Side-chain changes in a minibinder against YgiN

The starting design is a 77-residue helical minibinder modeled against the bacterial quinol monooxygenase YgiN.

Target sequence: MSDDVRLVVLISTLPGRGREQIEAFERLAPLVRAEEGCLQYDLHAVSDDPDGFVLIEHWATRAALAAHDVSPHMVEADAANKAFRAGPVQVLELSGTPVA

Starting binder: DLEFLARLVRLARTLAPSPSDRREFRRLARRFVRAVRRDPGNPLYRRLLDYFADDADDFGPEGELFRRVYREVERRQ

In silico complex, binder last:
């Protein structure tokens, strides 16, 4: 049953502040990965762009994703991350099943 | 319910990049404000209101609405 949700999140930091994104993710990820329904929560640096990142998320259900979005640790992270991010993240919701 | 709040948070996080997202953001922001006014002591609503009011300048007209409701809730304490 394909009720799962897959997200790709595009993140840019202010110039020279990519390390802060990595450090913030290192603190946050264990909390998110412990959430009910979190199947994947991984941050990748974009090759040759020290200020560019892609976050890969996979959630077992839309309800799990909703609980994640309003959790205390996510609301706190969203507030804190503004200090080093260049702007709003872009979120791409993918189909639940890969094309191939 | 959590799903409408999560949707509102997601739209805030992306700054509602399309016109239809902006219309949905406005609708959900007003629904959220009504929920806050009905239950101003709700810890989740308070956490989200603090977040929205702190960054109100990012949200256009709805930012002023969040700031106004924040002040209303503060005055009742």
């Amino acid at each position: 049953m394909s009720d799962d949700v897959r997200l790709v999140v595009l993140i840019s930091t202010l110039p020279g502040r990519g390390r802060e994104q990595i450090e913030a993710f290192e603190r946050l990820a264990p909390l998110v990965r412990a959430e009910e329904g979190c199947l994947q929560y991984d941050l990748h640096a974009v090759s040759d762009d020290p200020d560019g990142f892609v976050l890969i998320e996979h959630w077992a259900t839309r309800a799990a994703l909703a609980a994640h979005d309003v959790s205390p640790h996510m609301v706190e992270a969203d507030a804190a991350n503004k200090a080093f991010r260049a702007g709003p993240v872009q979120v791409l919701e993918l189909s639940g099943t890969p094309v191939a | 319910d959590l799903e409408f709040l999560a949707r509102l948070v997601r739209l805030a996080r992306t700054l509602a990049p399309s016109p239809s997202d902006r219309r949905e953001f406005r609708r959900l922001a007003r629904r959220f404000v009504r929920a806050v006014r009905r239950d101003p002591g709700n810890p989740l609503y308070r956490r989200l209101l603090d977040y929205f009011a702190d960054d109100a300048d990012d949200f256009g007209p709805e930012g002023e609405l969040f700031r106004r409701v924040y002040r209303e809730v503060e005055r009742r304490q």

The binder sits on the target mainly through helices 1 and 3. In and around helix 1, L2 touches the target's A67 and V70, A6 meets A66 and D69, and T14 and L15 rest against the target's P88, V89 and V91 patch. Binder R10 forms a salt bridge with target D69, while lying near the like-charged target R62. Binder R13 bridges to both D69 and D78 of the target.

From helix 3, L44, R47 and Y51 cover a largely nonpolar target surface made of V70, P72, V75 and A79. Binder D55 and D58 both pair with target K82.

All structures and effects on binding are computed estimates, untested by experiment. Each mutant is made from and compared with the baseline, the best design so far, and every mutation is in the binder.

1. Q: What does R13Q+L44I, in helices 1 and 3, do? A: It is predicted to weaken binding greatly. The mutant has no reliable placement on the target. Glutamine lacks the charge that R13 offers target D69 and D78, and isoleucine reshapes the side chain lying against target V70. Either could be responsible.

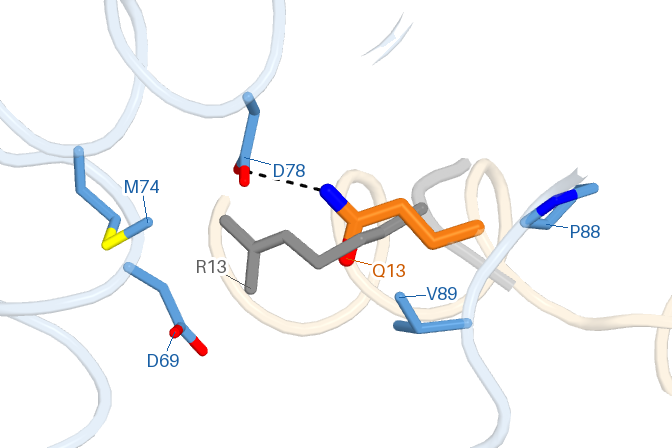
R13Q near target D69, D78 and V89, with the old side chain gray, the new one orange and target residues blue. Throughout, dashed lines are the polar contacts of just the one model drawn; the description keeps to bonds found in a majority of the models.

2. Q: How does V9A, in helix 1, fare? A: Computed binding goes down. V9 grazes target D69, V70 and D78, whereas alanine brushes only D69, and binder R13 loses its contact with target V89. Valine may usefully fill space despite its light contacts.

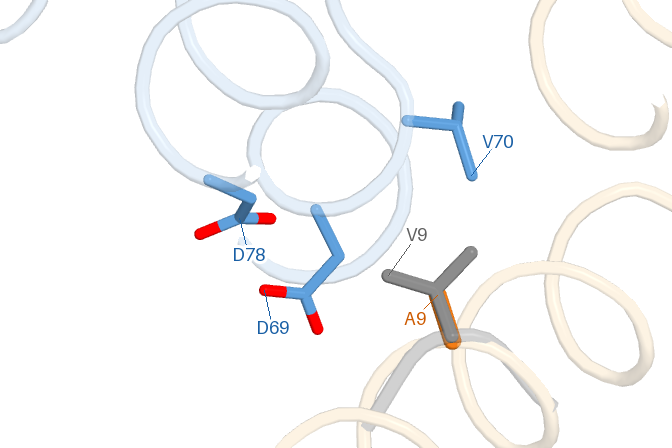
V9A beside target D69, V70 and D78.

3. Q: What follows from L48V+Y51H, both in helix 3? A: The calculation strongly disfavors the pair. No dependable complex emerges. In the baseline, L48 skims target V75 and Y51 lies across V75, D78 and A79. Both replacements are smaller and histidine is more polar, so poorer coverage of this patch is a plausible cause.

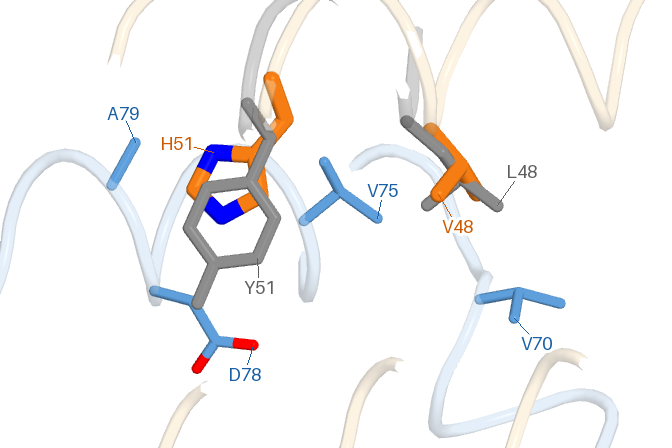
L48V+Y51H with target V70, V75, D78 and A79.

4. Q: What about T14M+D58Q, in helices 1 and 3? A: This mutant badly underperforms in silico. Its position on the target is uncertain. Methionine is longer than the threonine that fits against target V89 and V91, and glutamine cannot form D58's salt bridge with target K82. The two effects cannot be separated.

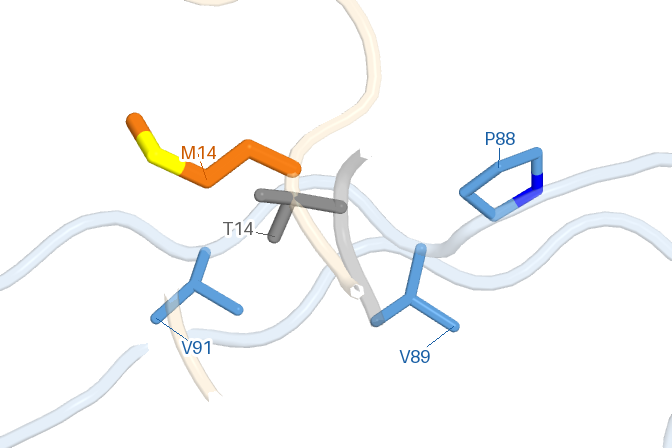
T14M near target P88, V89 and V91.

5. Q: How does S20A, in helix 2, compare? A: It is predicted to diminish binding. Neither serine nor alanine contacts the target consistently. Binder R13 and L15 gain backbone hydrogen bonds with target V89, while R13 stops nestling against that residue. These shifts do not clearly explain the result.

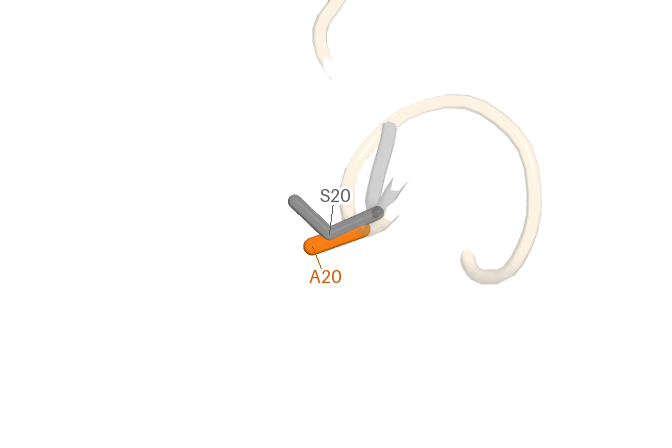
S20A, with no target residue close enough to draw.

6. Q: What happens with L15F, in the loop after helix 1? A: The calculation disfavors it. Leucine rests on target P88, but the phenylalanine mutant cannot be placed with certainty. Aromatic rings often stack well on proline, yet this one may be too bulky for the space.

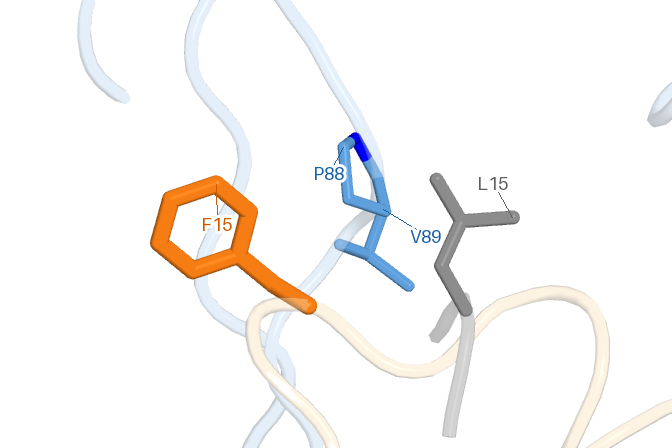
L15F laid onto the earlier design's pose, near target P88 and V89.

7. Q: What is the effect of R13A+D58N, in helices 1 and 3? A: Computed binding falls sharply. The model finds no trustworthy arrangement. Both replacements are neutral, ruling out the salt bridges from R13 to target D69 and D78 and from D58 to target K82. Lost charge pairing is a likely cause, though neither mutation is isolated.

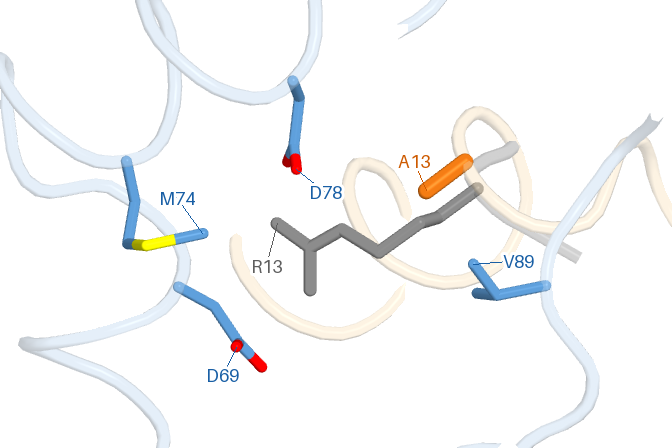
R13A with target D69, M74, D78 and V89.

8. Q: How does V73I, in helix 4, perform? A: Predicted binding is essentially unchanged. Neither side chain has a lasting contact with the target, and the binder seems to accommodate the extra carbon. The starting design remains the baseline.

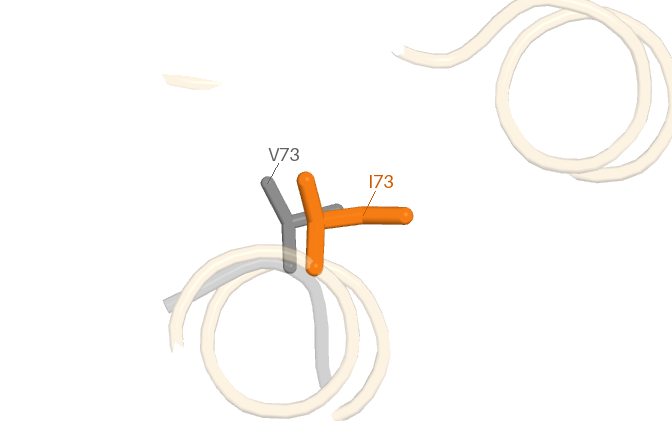
V73I, with no target residue within drawing range.

9. Q: What does A6V+L44M, in helices 1 and 3, do? A: It is predicted to weaken binding severely. The docking becomes unreliable. A6 sits against target A66 and D69, where a branched valine could crowd the helices, and flexible methionine may fit target V70 less well than L44 does. Either or both may matter.

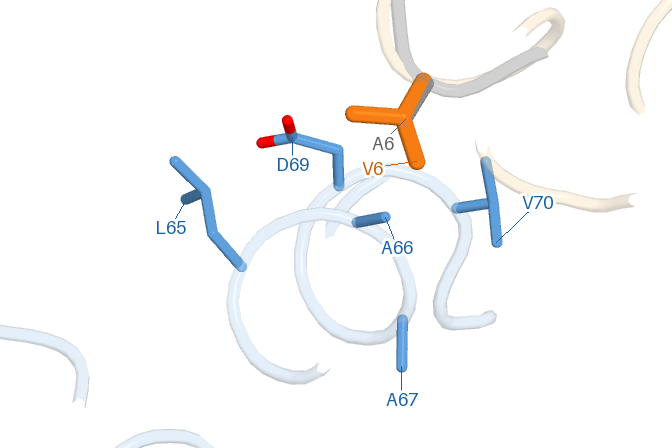
A6V laid onto the earlier design's pose, near target A66, D69 and V70.

10. Q: What comes of A16G, in the loop after helix 1? A: It performs about the same in silico. Position 16 stays clear of the target. Binder R13 gains hydrogen bonds to the backbones of target D69 and V89, while the snug R13 contact with V89 and the L15 contact with target P88 disappear. These changes may offset each other, and the baseline stands.

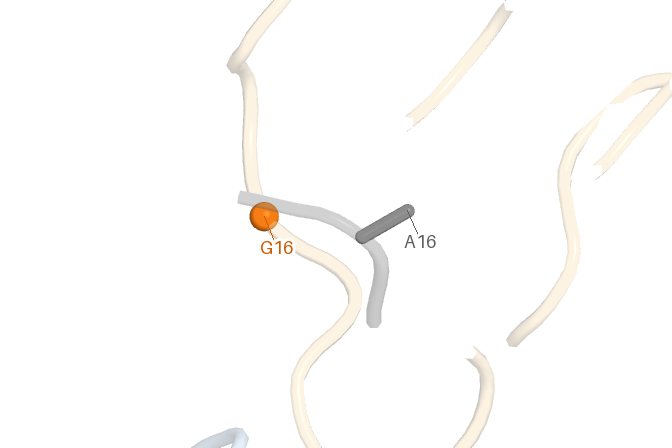
A16G with the old binder laid onto the new pose and no target residue close enough to draw.

11. Q: How does D55S, in helix 3, fare? A: It is predicted to boost binding greatly. Aspartate forms a salt bridge with target K82, whereas serine hydrogen-bonds to the lysine and sits closely against it. Binder D58 already offers K82 a negative charge, so a second may add little while repelling D58 and costing more to strip of water. D55S is carried forward into the new baseline.

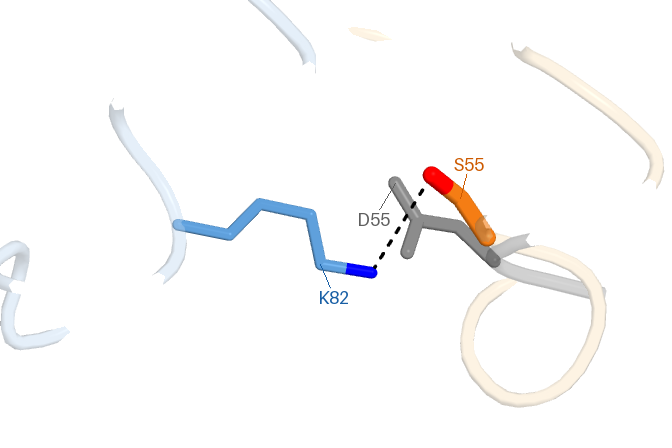
D55S beside target K82.

12. Q: What does V73I do in the presence of S55? A: Computed binding holds about level. This helix 4 position again makes no persistent target contact with either side chain, and the mutation is not kept.

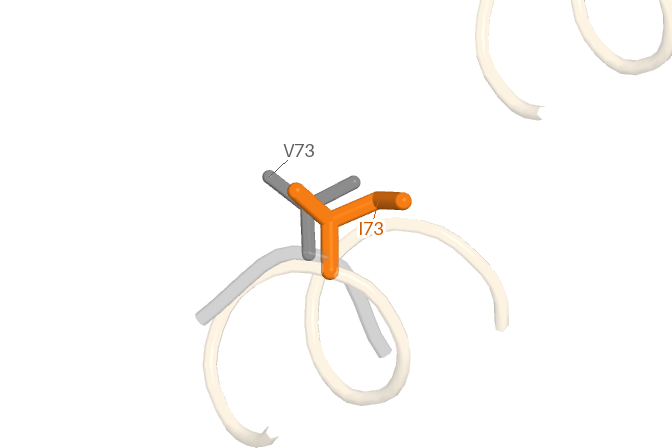
V73I, with no target residue near enough to show.

13. Q: What about L15V+L44E, in the first helix's trailing loop and helix 3? A: The pair is heavily disfavored by the calculation. V15 touches target P88 and Q90 and makes a backbone hydrogen bond with V89. Binder L2 gains contact with target A66, and R13 trades its close fit against target V89 for hydrogen bonds to the D69 and V89 backbones. However, E44 abandons target V70, and binder R47 loses its hydrogen bond to the V70 backbone. Glutamate is a poor partner for valine, which makes it a suspect, though L15V may contribute.

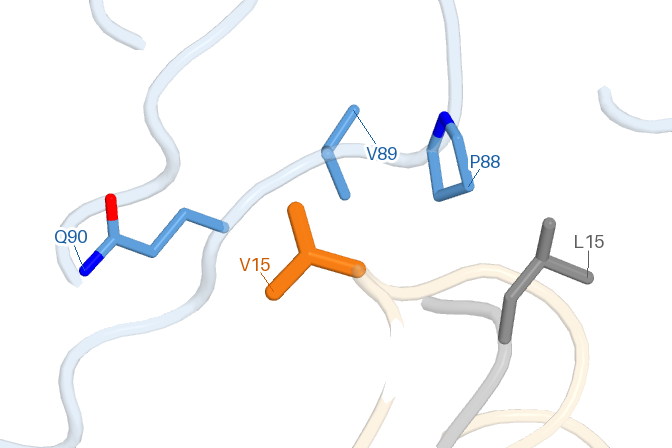
L15V near target P88, V89 and Q90, with the old binder laid onto the new pose.

14. Q: How does Y51R, in helix 3, compare? A: Computed binding drops steeply. Tyrosine covers target V75, D78 and A79, and with arginine there is no convincing bound arrangement. Although arginine could in principle pair with D78, this patch seems to need a broad, uncharged ring, a reading also consistent with the histidine-containing mutant.

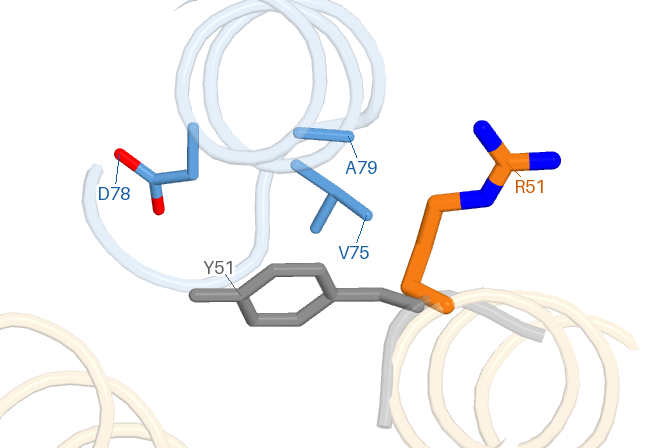
Y51R with target V75, D78 and A79.

15. Q: What follows from V9R+R13Y, both in helix 1? A: The mutant underperforms in silico by a wide margin. Where V9 makes only glancing contacts, R9 bridges to target D78, touches V75 and hydrogen-bonds to the D69 backbone. Y13 lies against target D78, hydrogen-bonds to it and makes a backbone bond with V89, but R13's salt bridges to D69 and D78 are gone. An arginine one turn away apparently cannot compensate, or brings a cost of its own.

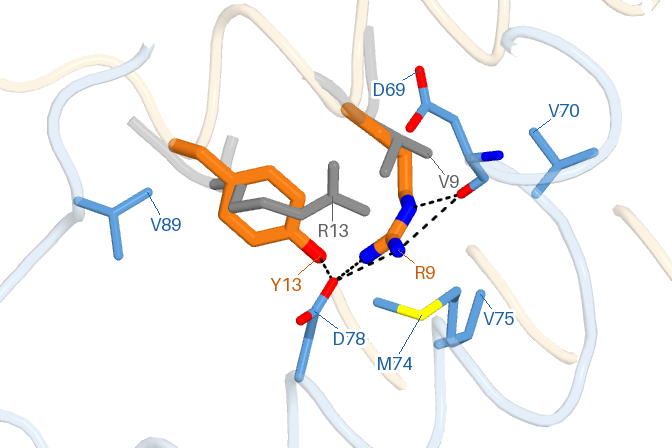
V9R+R13Y with target D69, V75, D78 and V89.

16. Q: What happens with R10G+L48E, in helices 1 and 3? A: It is predicted to diminish binding drastically. The binder's placement is left in doubt. Glycine removes R10's salt bridge to target D69 and can loosen a helix, while glutamate puts charge where L48 brushes the nonpolar target V75. Both are plausible liabilities.

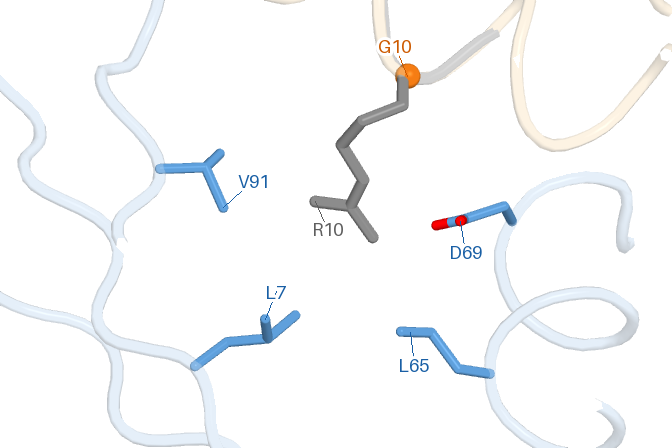
R10G laid onto the earlier design's pose, near target L65, D69 and V91.

17. Q: What is the effect of R10I+L44R, in helices 1 and 3? A: The calculation strongly disfavors it. No reliable complex is obtained. Isoleucine cannot replace R10's charge pairing with target D69, and arginine puts a charge where L44 meets target V70. Each looks mismatched, but their shares are unknown.

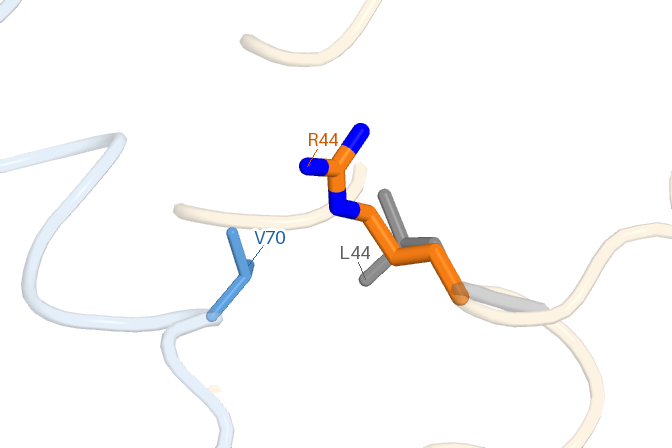
L44R laid onto the earlier design's pose, beside target V70.

18. Q: How does L5E+A53V, in helices 1 and 3, perform? A: It is predicted to strengthen binding. Position 5 only skims target V70 before and after, and position 53 has no regular target contact. Binder R13 gains a hydrogen bond to the target's D69 backbone, while S55 loses its close fit against target K82. The benefit may be indirect, but the contacts do not settle its cause or which mutation supplies it. Both join D55S in the baseline.

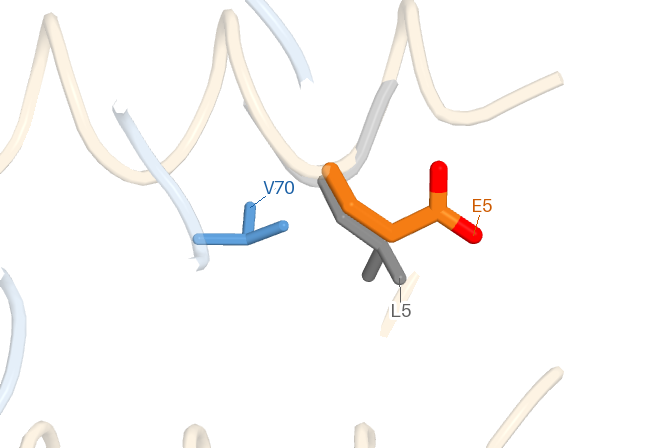
L5E beside target V70.

19. Q: What does R13Y, in helix 1, do on its own? A: Computed binding goes down sharply. R13 bridges to target D69 and D78, hydrogen-bonds to the D69 backbone and lies against D78 and V89. Tyrosine keeps only a touch on D78, and binder T14 loses target V91. This suggests that arginine's reach and charge are both valuable here, in line with every other replacement at position 13.

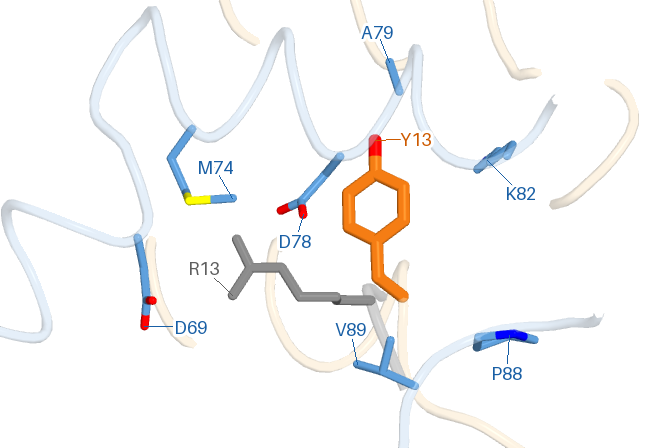
R13Y with target D69, D78 and V89.

The best design overall is L5E+A53V+D55S, which far outperforms the starting design in silico and has a confidently modeled interface.

Final binder: DLEFEARLVRLARTLAPSPSDRREFRRLARRFVRAVRRDPGNPLYRRLLDYFVDSADDFGPEGELFRRVYREVERRQ

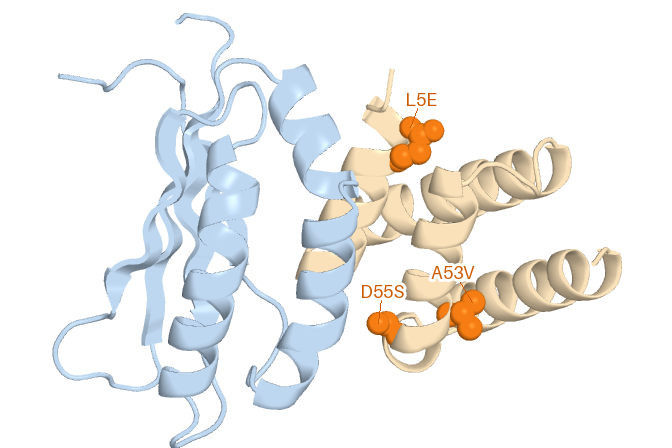
The final complex, with the target pale blue, the binder pale orange and side chains that differ from the start as orange spheres.

For this target, the predictions favor arginine at binder position 13, spanning target D69 and D78, and tyrosine at 51, covering target V75, D78 and A79. Single mutations support both. They also favor valine over alanine at 9 and leucine over phenylalanine at 15. Near target K82, they prefer a small, neutral serine at 55 to aspartate, although serine's contacts do not persist in the final model.

The calculations also lean toward keeping binder R10 for target D69, D58 for target K82, L44 for target V70, L48 near target V75, and the compact A6 and T14 against target A66 and V91. That evidence comes only from double mutants, as does the support for E5 and V53. Binder L2 and R47 cover further nonpolar target surface but are never varied.

The predictions argue against removing the charge at 13, placing charges on the target's V70 and V75 patch, and adding bulk to small side chains already in close contact. Extra hydrogen bonds or salt bridges do not by themselves signal better computed binding.